The target was cell division protein SepF from unclassified Candidatus Altiarchaeales, possibly a single domain of it.

Target sequence: MGVLDIFSGGKPGREEEIDINEFLEGISHVDEDTAKAWVEVMKLERAEDVDSITSKLEANNIVVIDISPMLKNKEGIKKSVMELKKVCLEIDGDIGRVSSHQIIAVPEGMRVRKS

Starting antibody Fv, numbered sequentially along each chain: VH: QVQLPESGPRLVKPSETLSLTCSVSGESINNWVVERTWIRQHPGKGLEWIGNILRIVGTFYSPSLKTRLTISIDTSKNQFYLRLNSATAADTAVYYCARDLLLDPETDAVVYALAVWGQGTTVTVSS VL: DIVMTQSPLSLPVTPGEPASISCRSSQSLLNSNGNNRLDWYLQKPGQSPQLLIYLASRRFSGVPDRFSGSGSGTYFTLKISRVEAEDVGVYYCMQNVDDHYTFGQGTKVEIK

Predicted starting complex, target first:
């Protein structure tokens, strides 16, 4: 772990390297009972996962999808993304690319902005 | 009726960068699952696959060209590009851009076959 | 990389008669979904290549039914049941089973 963004301004007496992942897990957790919607983080491992992703979108959730498990299956990725795009169009949502191997699908009324 | 005119028929000096543009009309290049491909043909020779880009996955390059080759997309201009660094006379060829069929309309099988081709552009690498 | 070998490299033909071109690959072109990732292209004189056959045997839209493809694994054949004058040109097979696609050397078909 080579995190360079050390939490230098935070706490007196902190002289050890901070694990960013460990730090993030420890700072806060939102009460699930107050959420109006979720940002779901999911993996695309097989074709059936499109159904699960679709269910989340239909429940007005944002879904961040990691396609890295399927990178050696270009055929499966192409079919799955085409199906997700069709779903997003049908519900008046959107789909966009977040990173090299992550895509985001958003429900009705939302759009993915690229700058 | 998708069209893929290549631009930049060029005389390129050895050691300089060979740069070509494929302009896409009749469809948006912002389709992440369509493969965008470059192919070349040396004078009097057969076809050689150079590489392609599938936006949702990444780029794939011919091993012989990989160290000198970049393929990229500019969605705002509806174009994709070929850049081949350190050009030599061996890079003299007609260059084509192409795009895949995507799906077999009867079976929905995914198809990588190159259904649409540009008209080709000649690049000469010479002093 | 997968080596694609076409035979013959030159094929003189008589209009009205059948023609056959073979393509052999150094590795199987059958992918995990059961599809043979082999295409056939024709480059007519002075033109860009055009797709004829995909997935070994599927005819592309607008391609006459005198063209047919067959084969599986490492050996594939393109047949023209009755050659016409407009069929002259160079025929290429291409594999797209994995990351790096490759063409065969080409088969030049010309009228005797």
């Amino acid at each position: 772990m080579g995190v360079l963004d050390i939490f230098s301004g935070g706490k007196p007496g902190r002289e050890e390297e901070i694990d960013i992942n460990e730090f993030l897990e420890g700072i806060s957790h939102v009460d699930e009972d107050t959420a109006k919607a979720w940002v779901e983080v999911m993996k695309l491992e097989r074709a059936e996962d499109v159904d699960s992703i679709t269910s989340k979108l239909e429940a007005n959730n944002i879904v961040v999808i990691d396609i890295s498990p399927m990178l050696k299956n270009k055929e499966g990725i192409k079919k799955s993304v085409m199906e997700l795009k069709k779903v997003c169009l049908e519900i008046d949502g959107d789909i966009g690319r977040v990173s090299s191997h992550q895509i985001i699908a958003v429900p009705e009324g939302m759009r993915v902005r690229k700058s | 009726q998708v069209q893929l005119p290549e631009s930049g028929p060029r005389l390129v000096k050895p050691s300089e960068t060979l740069s070509l543009t494929c302009s896409v009309s009749g469809e948006s290049i912002n389709n992440w699952v369509v493969e965008r491909t470059w192919i070349r043909q040396h004078p009097g020779k057969g076809l050689e696959w150079i590489g392609n880009i599938l936006r949702i996955v990444g780029t794939f390059y011919s091993p012989s060209l990989k160290t000198r080759l970049t393929i990229s997309i500019d969605t705002s201009k509806n174009q994709f590009y070929l850049r081949l660094n350190s050009a030599t006379a061996a890079d003299t060829a007609v260059y084509y851009c192409a795009r895949d069929l995507l799906l077999d309309p009867e079976t929905d099988a995914v198809v990588y076959a190159l259904a649409v081709w540009g008209q080709g552009t000649t690049v000469t690498v010479s002093s | 990389d997968i080596v694609m070998t076409q035979s013959p490299l030159s094929l003189p033909v008589t209009p009205g008669e059948p023609a056959s071109i073979s393509c052999r690959s150094s590795q199987s072109l059958l992918n995990s979904n059961g599809n043979n990732r082999l295409d056939w292209y024709l480059q007519k004189p002075g033109q860009s290549p055009q797709l004829l056959i995909y997935l070994a045997s599927r005819r592309f839209s607008g391609v006459p039914d005198r063209f047919s493809g067959s084969g599986s694994g490492t050996y594939f054949t393109l047949k023209i049941s009755r050659v016409e004058a407009e069929d002259v040109g160079v025929y290429y097979c291409m594999q797209n089973v994995d990351d790096h696609y490759t063409f065969g050397q080409g088969t030049k078909v010309e009228i005797k």

All structures and changes in binding described here were predicted by computation, and none was measured.

The first design made the replacement heavy-chain D100->W in CDR-H3, where the aspartate formed a salt bridge with K78 on a helix of the target. Predicted affinity fell steeply, and the starting antibody remained the working design. The variant could not be placed reliably on the target. Tryptophan probably both removed the lysine's charge partner and crowded the site.

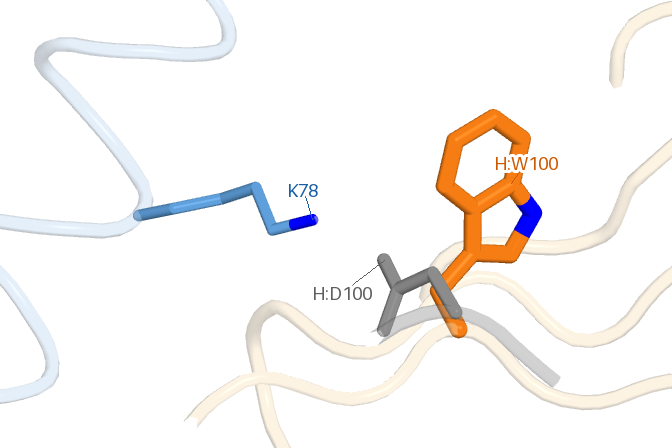
Heavy-chain D100->W is laid onto the earlier pose beside target K78, with the old side chain gray, the new one orange and target residues blue. Throughout, dashed lines are the polar contacts of just the one model drawn; the text counts only contacts that most of the models share.

Heavy-chain L102->F changed a CDR-H3 leucine that rested against target M82. This was predicted to be harmful and was dropped. The phenylalanine touched target K78 as well as M82, but heavy-chain V33 lost its hold on M82. The larger ring may have gained its contact at a neighbour's expense.

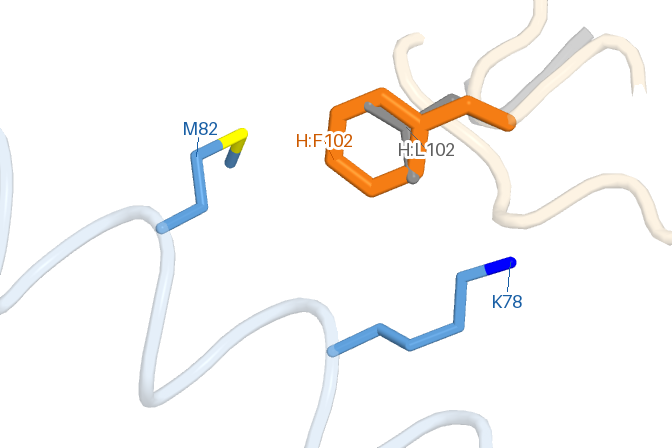
Heavy-chain L102->F is shown with target K78 and M82.

In CDR-H2, heavy-chain R55->Q replaced an arginine that made a backbone hydrogen bond with target R97 and lay near the positive charges of both R97 and K114. The modelled interaction got stronger, and this became the working design. Glutamine kept the hydrogen bond while remaining polar and carrying no charge, so the gain probably came from relieving repulsion.

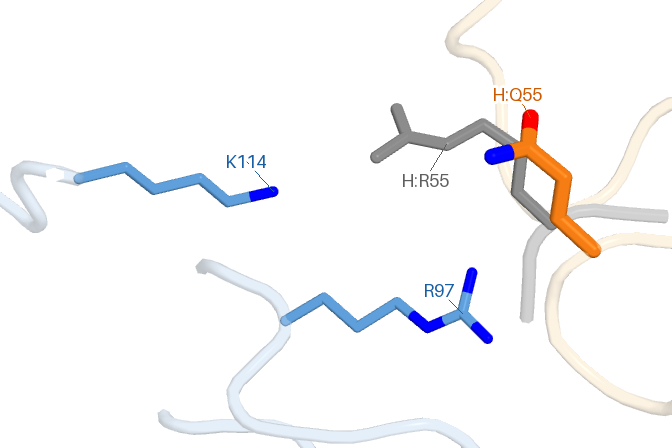
Heavy-chain R55->Q is shown with target R97 and K114.

The next design combined heavy-chain L102->F and L103->G, replacing neighbouring leucines that both lay against target M82. Predicted affinity was about unchanged, and the leucines stayed. Neither new residue touched the target consistently. Glycine may have given the loop freedom to accommodate the ring, although the contacts did not explain why leaving M82 cost so little.

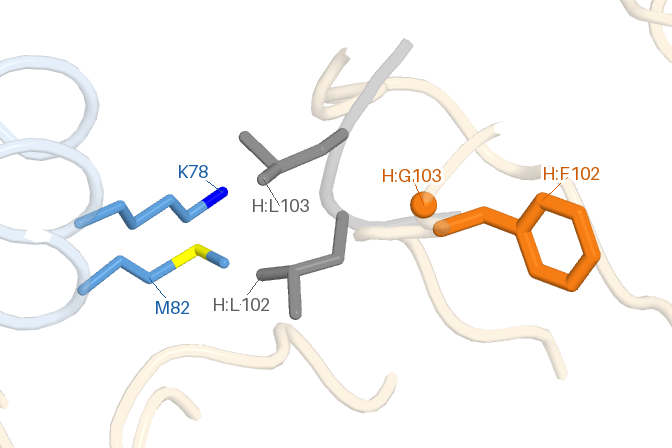
Heavy-chain L102->F and L103->G are shown with target K78 and M82.

Light-chain D99->Q altered a CDR-L3 aspartate that only grazed target K74. The replacement was predicted to be harmless but offered no gain and was not kept. The pose shifted, and the glutamine found no lasting partner. So marginal a contact had probably contributed little at this stage.

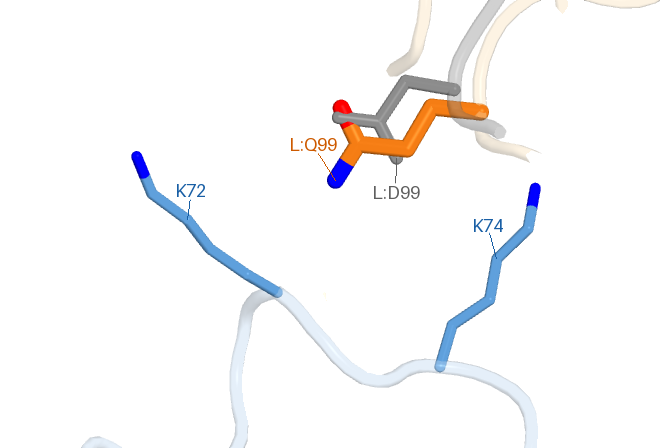
Light-chain D99->Q is shown with target K72 and K74.

Heavy-chain L103->M returned to one of the leucines against target M82. The design was level with the working design by the score, so leucine was retained. Methionine also settled against M82, as might be expected of another flexible, hydrophobic side chain of similar size.

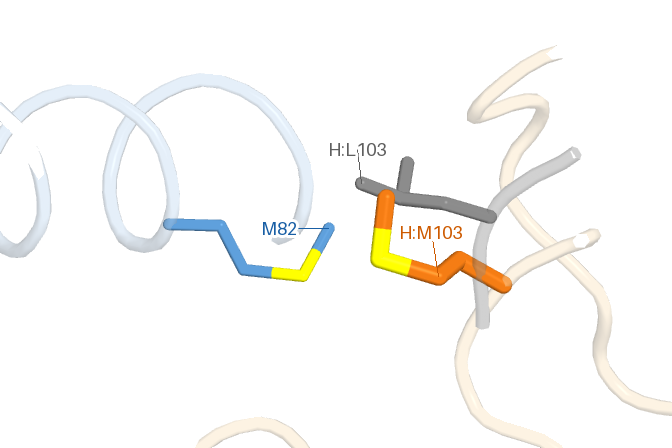
Heavy-chain L103->M is shown with target M82.

Heavy-chain L102->D was paired with light-chain N31->H. The leucine had touched target M82, and the asparagine, in CDR-L1, had hydrogen-bonded to target E75. The modelled interaction got weaker, and both were discarded. The aspartate made a salt bridge and a backbone hydrogen bond with target K78, while the histidine kept the bond to E75 and pressed against it. Heavy-chain I56 gained contact with target V81, but heavy-chain L54 lost K78. The new charge pair may not have repaid the lost hydrophobic packing, though neither replacement could be blamed individually.

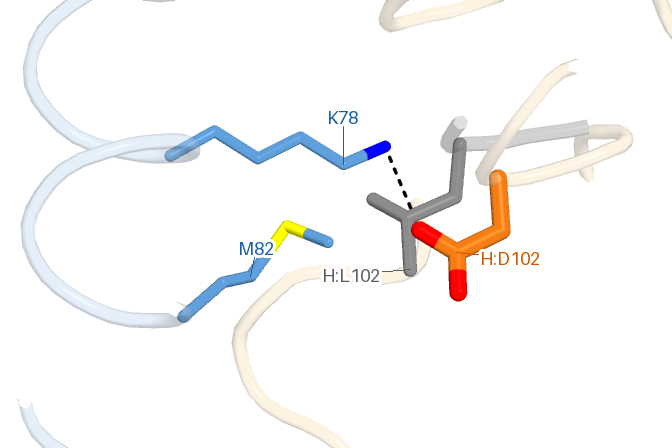
Heavy-chain L102->D is shown with target K78 and M82.

Another design joined heavy-chain D100->S, at the salt bridge with target K78, to heavy-chain L103->V, at the contact with target M82. It was far inferior by the score and was set aside. No dependable bound arrangement emerged. Valine's share was unknown, but a small residue at position 100 had now accompanied the same collapse as a large one, suggesting that the missing negative charge mattered.

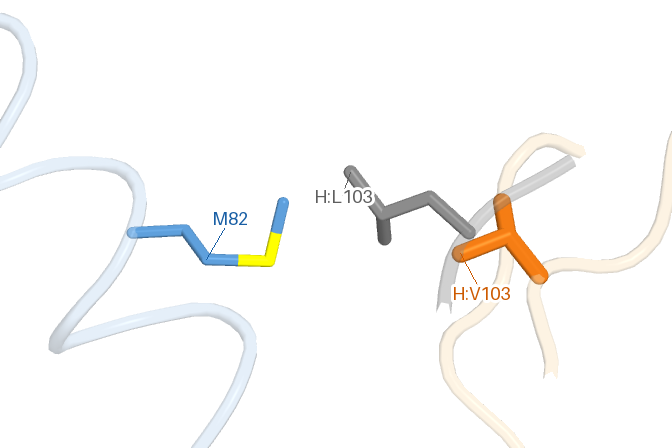
Heavy-chain L103->V is shown with target M82.

Heavy-chain V110->I and Y112->F were made together in CDR-H3. The valine lay against target E75, K78 and K79, while the tyrosine lay against K74 and K78 and hydrogen-bonded to the backbone of E75. Predicted affinity held steady, and the pair was not adopted. Isoleucine now touched M82, and phenylalanine, lacking the hydroxyl, touched K78, K79 and M82. Heavy-chain W32 reached target K85 and light-chain N35 bonded to E75, but heavy-chain I56 left target I77. Gains and losses apparently balanced.

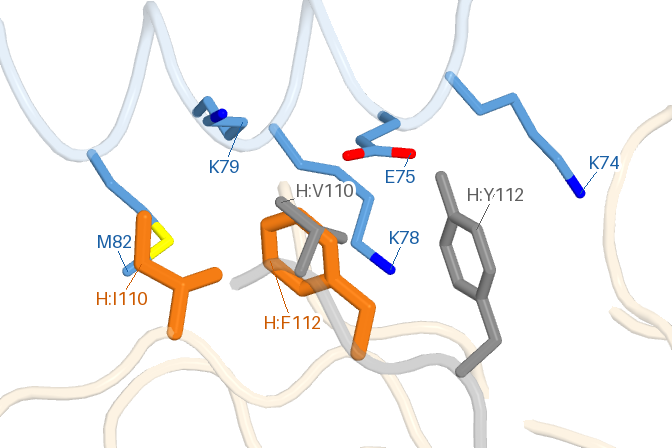
Heavy-chain V110->I and Y112->F are shown with target K74, E75, K78, K79 and M82.

Heavy-chain Y112->W enlarged the same aromatic residue, with its packing on target K74 and K78 and its bond to the E75 backbone. This was predicted to be harmless, with no benefit, and tyrosine stayed. Tryptophan lay against K74, E75 and K78 without the hydrogen bond. Its broader surface may have made up the difference.

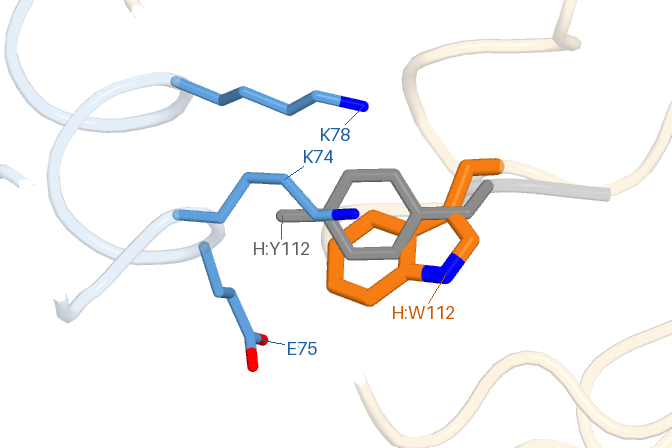
Heavy-chain Y112->W is shown with target K74, E75 and K78.

Heavy-chain N31->D, at a CDR-H1 position with no consistent target contact, was combined with heavy-chain L103->Y, at the leucine beside target M82. Predicted affinity rose, and both replacements entered the working design. The aspartate formed a salt bridge with target K85, whereas the tyrosine made no stable contact and heavy-chain V33 lost M82. An acid facing this lysine-rich helix was a plausible source of the gain, but neither replacement was tested alone.

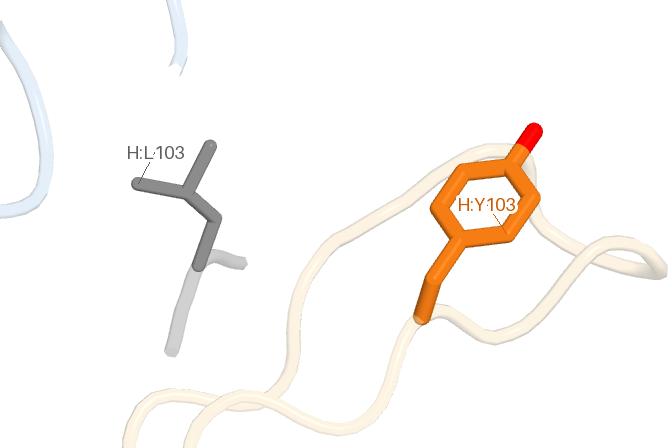
Heavy-chain L103->Y is shown with the old binder laid onto the new pose and no target residue close enough to be drawn.

Heavy-chain V34->T in CDR-H1 was then tried with heavy-chain V110->I. Neither valine had a persistent target contact in the working design at that point. The pair was predicted to be helpful and was carried forward. Threonine made no lasting contact either, but isoleucine lay against target E75, K78 and K79. Its extra carbon may have helped it reach the nonpolar stems of those charged side chains. An indirect effect of threonine was also possible, especially as isoleucine had brought no net gain alongside F112.

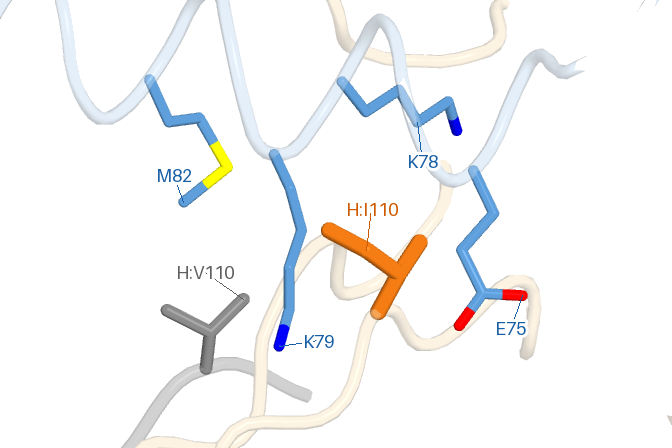
Heavy-chain V110->I is shown with target E75, K78, K79 and M82, with the old binder laid onto the new pose.

Heavy-chain Y103->Q replaced the tyrosine, which by now rested on target M82. The modelled interaction got much weaker, so tyrosine was kept. Glutamine did not engage the target. Heavy-chain V33 and I110 picked up M82, but heavy-chain L102 lost it, I56 lost target I77, and D108 lost its backbone hydrogen bond with target K79. The ring probably helped seat this version of the loop, since glycine had been tolerated here in an earlier setting.

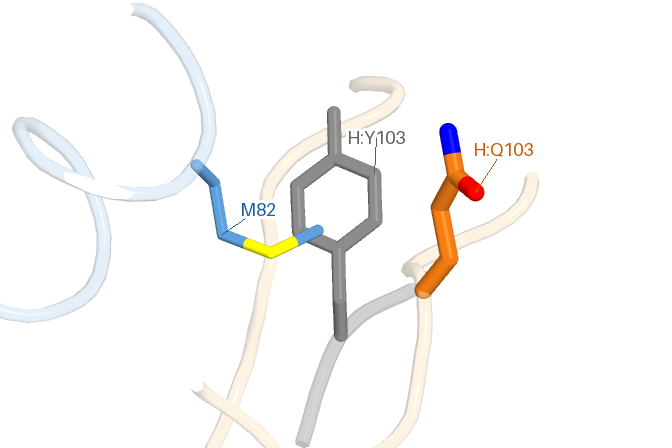
Heavy-chain Y103->Q is shown with target M82.

The next replacements were heavy-chain L54->T and I110->F. The CDR-H2 leucine lay along target K74 and K78, and the isoleucine along E75, K78 and K79. The design was inferior by the score and was not kept. Threonine only brushed K78, while phenylalanine preserved the isoleucine's contacts and added M82. Nearby, heavy-chain V57 traded target L71 for K74 and K78, V33 traded V81 for M82, and E35 no longer packed against K78. Poorer cover of the lysine stems by threonine, or displacement by the ring, could have been responsible.

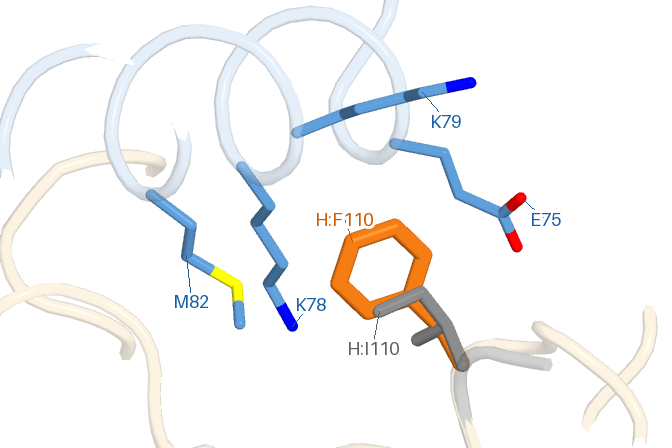
Heavy-chain I110->F is shown with target E75, K78, K79 and M82, with the old binder laid onto the new pose.

Light-chain N33->L replaced a CDR-L1 asparagine that hydrogen-bonded to target E75. Predicted affinity hardly moved, and the asparagine remained. Leucine could not make that bond and scarcely reached the glutamate. The bond was probably dispensable because light-chain N31 and R37 also served E75.

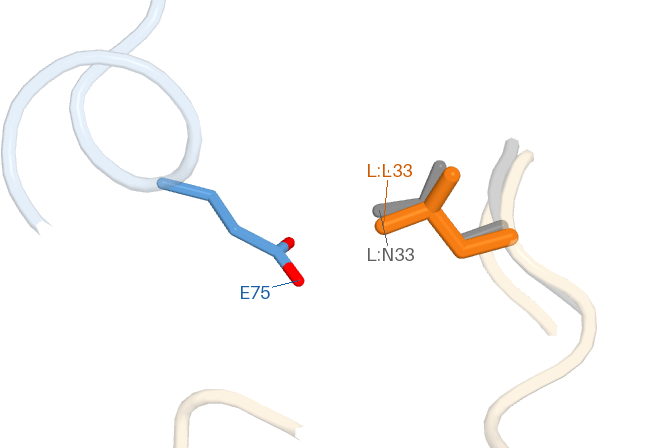
Light-chain N33->L is shown with target E75.

Heavy-chain Y112->W was tried again in the updated working design, where the tyrosine lay against target K74 and K78. It was predicted to be harmful and was dropped. Tryptophan touched only E75. Heavy-chain I110 gained M82, and light-chain N33 and N35 added contacts with E75, but heavy-chain Y103 lost M82, and heavy-chain V33 and D108 lost their backbone hydrogen bonds with K78 and K79. The intervening replacements may have left less room for a ring that had once been tolerated.

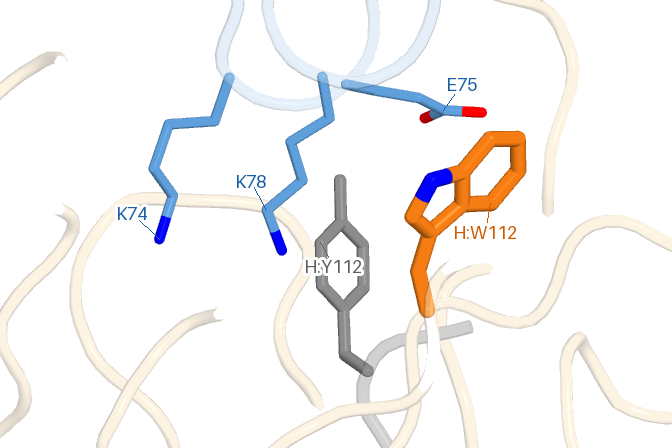
Heavy-chain Y112->W is shown with target K74, E75 and K78.

Heavy-chain L102->M and I110->Y changed the leucine on target M82 and the isoleucine on E75, K78 and K79. Predicted affinity fell sharply, and the working design stood. Methionine had no regular contact, and tyrosine retained only K78. Heavy-chain E35 shifted its packing from K78 to K74, L101 reached K78 and Y112 bonded to E75, while heavy-chain D31 and V33 lost backbone hydrogen bonds with K85 and K78. A ring at position 110 may again have unsettled the fit, though its effect could not be separated from that of methionine.

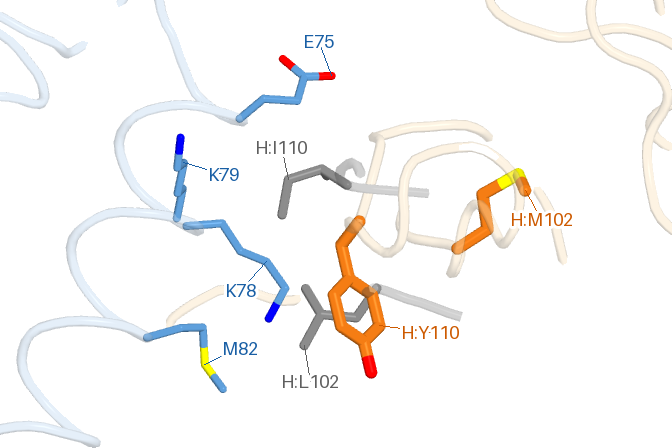
Heavy-chain L102->M and I110->Y are shown with target E75, K78, K79 and M82.

The best design overall carried heavy-chain N31->D, V34->T, R55->Q, L103->Y and V110->I, with the light chain unchanged. It was far superior to the starting antibody by the score, and its interface was predicted with confidence.

Final sequence: VH: QVQLPESGPRLVKPSETLSLTCSVSGESINDWVTERTWIRQHPGKGLEWIGNILQIVGTFYSPSLKTRLTISIDTSKNQFYLRLNSATAADTAVYYCARDLLYDPETDAIVYALAVWGQGTTVTVSS VL: DIVMTQSPLSLPVTPGEPASISCRSSQSLLNSNGNNRLDWYLQKPGQSPQLLIYLASRRFSGVPDRFSGSGSGTYFTLKISRVEAEDVGVYYCMQNVDDHYTFGQGTKVEIK

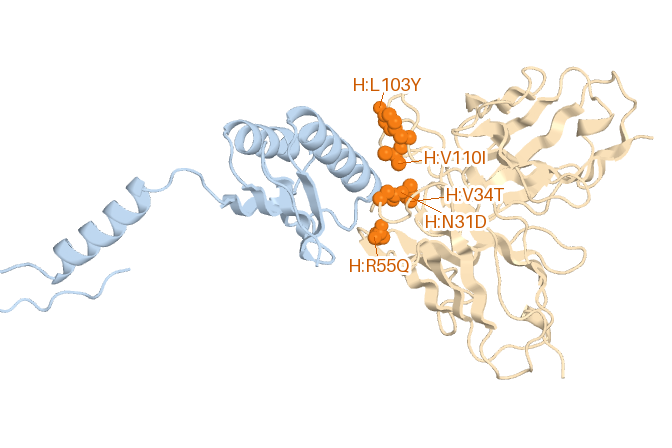
The final complex is shown with the target pale blue, the binder pale orange and the side chains that differ from the start as orange spheres.

Against this target, the predictions favored a binder that met the helical lysines with acidic side chains. Heavy-chain D100, paired with target K78, appeared especially important. Heavy-chain E35 bridged to K74 and K78, heavy-chain D108 to K79 and light-chain D99 to K74, while heavy-chain D31 ended with a backbone hydrogen bond to K85. Target E75 was met by light-chain R37 and the polar N31 and N33, of which N33 was replaceable. Near target R97 and K114, neutral glutamine was preferred to arginine at heavy-chain position 55.

The predictions also favored closely fitted hydrophobic packing. Heavy-chain W32 spanned target V81 and the strand at I95 to R97, with V33 on K78 and V81, and I56 and V57 covering I67, L71 and I77. Target M82 was best served by heavy-chain L102 and Y103, and the lysine stems by heavy-chain L54, F60, I110 and Y112. The changes to avoid were removing the acid at heavy-chain position 100, restoring positive charge at 55, putting glutamine at 103 and, in the final setting, tryptophan at 112. Designs with a ring at 110 or threonine at 54 also fared worse, although only paired replacements tested them, and no design that replaced leucine 102 improved predicted binding.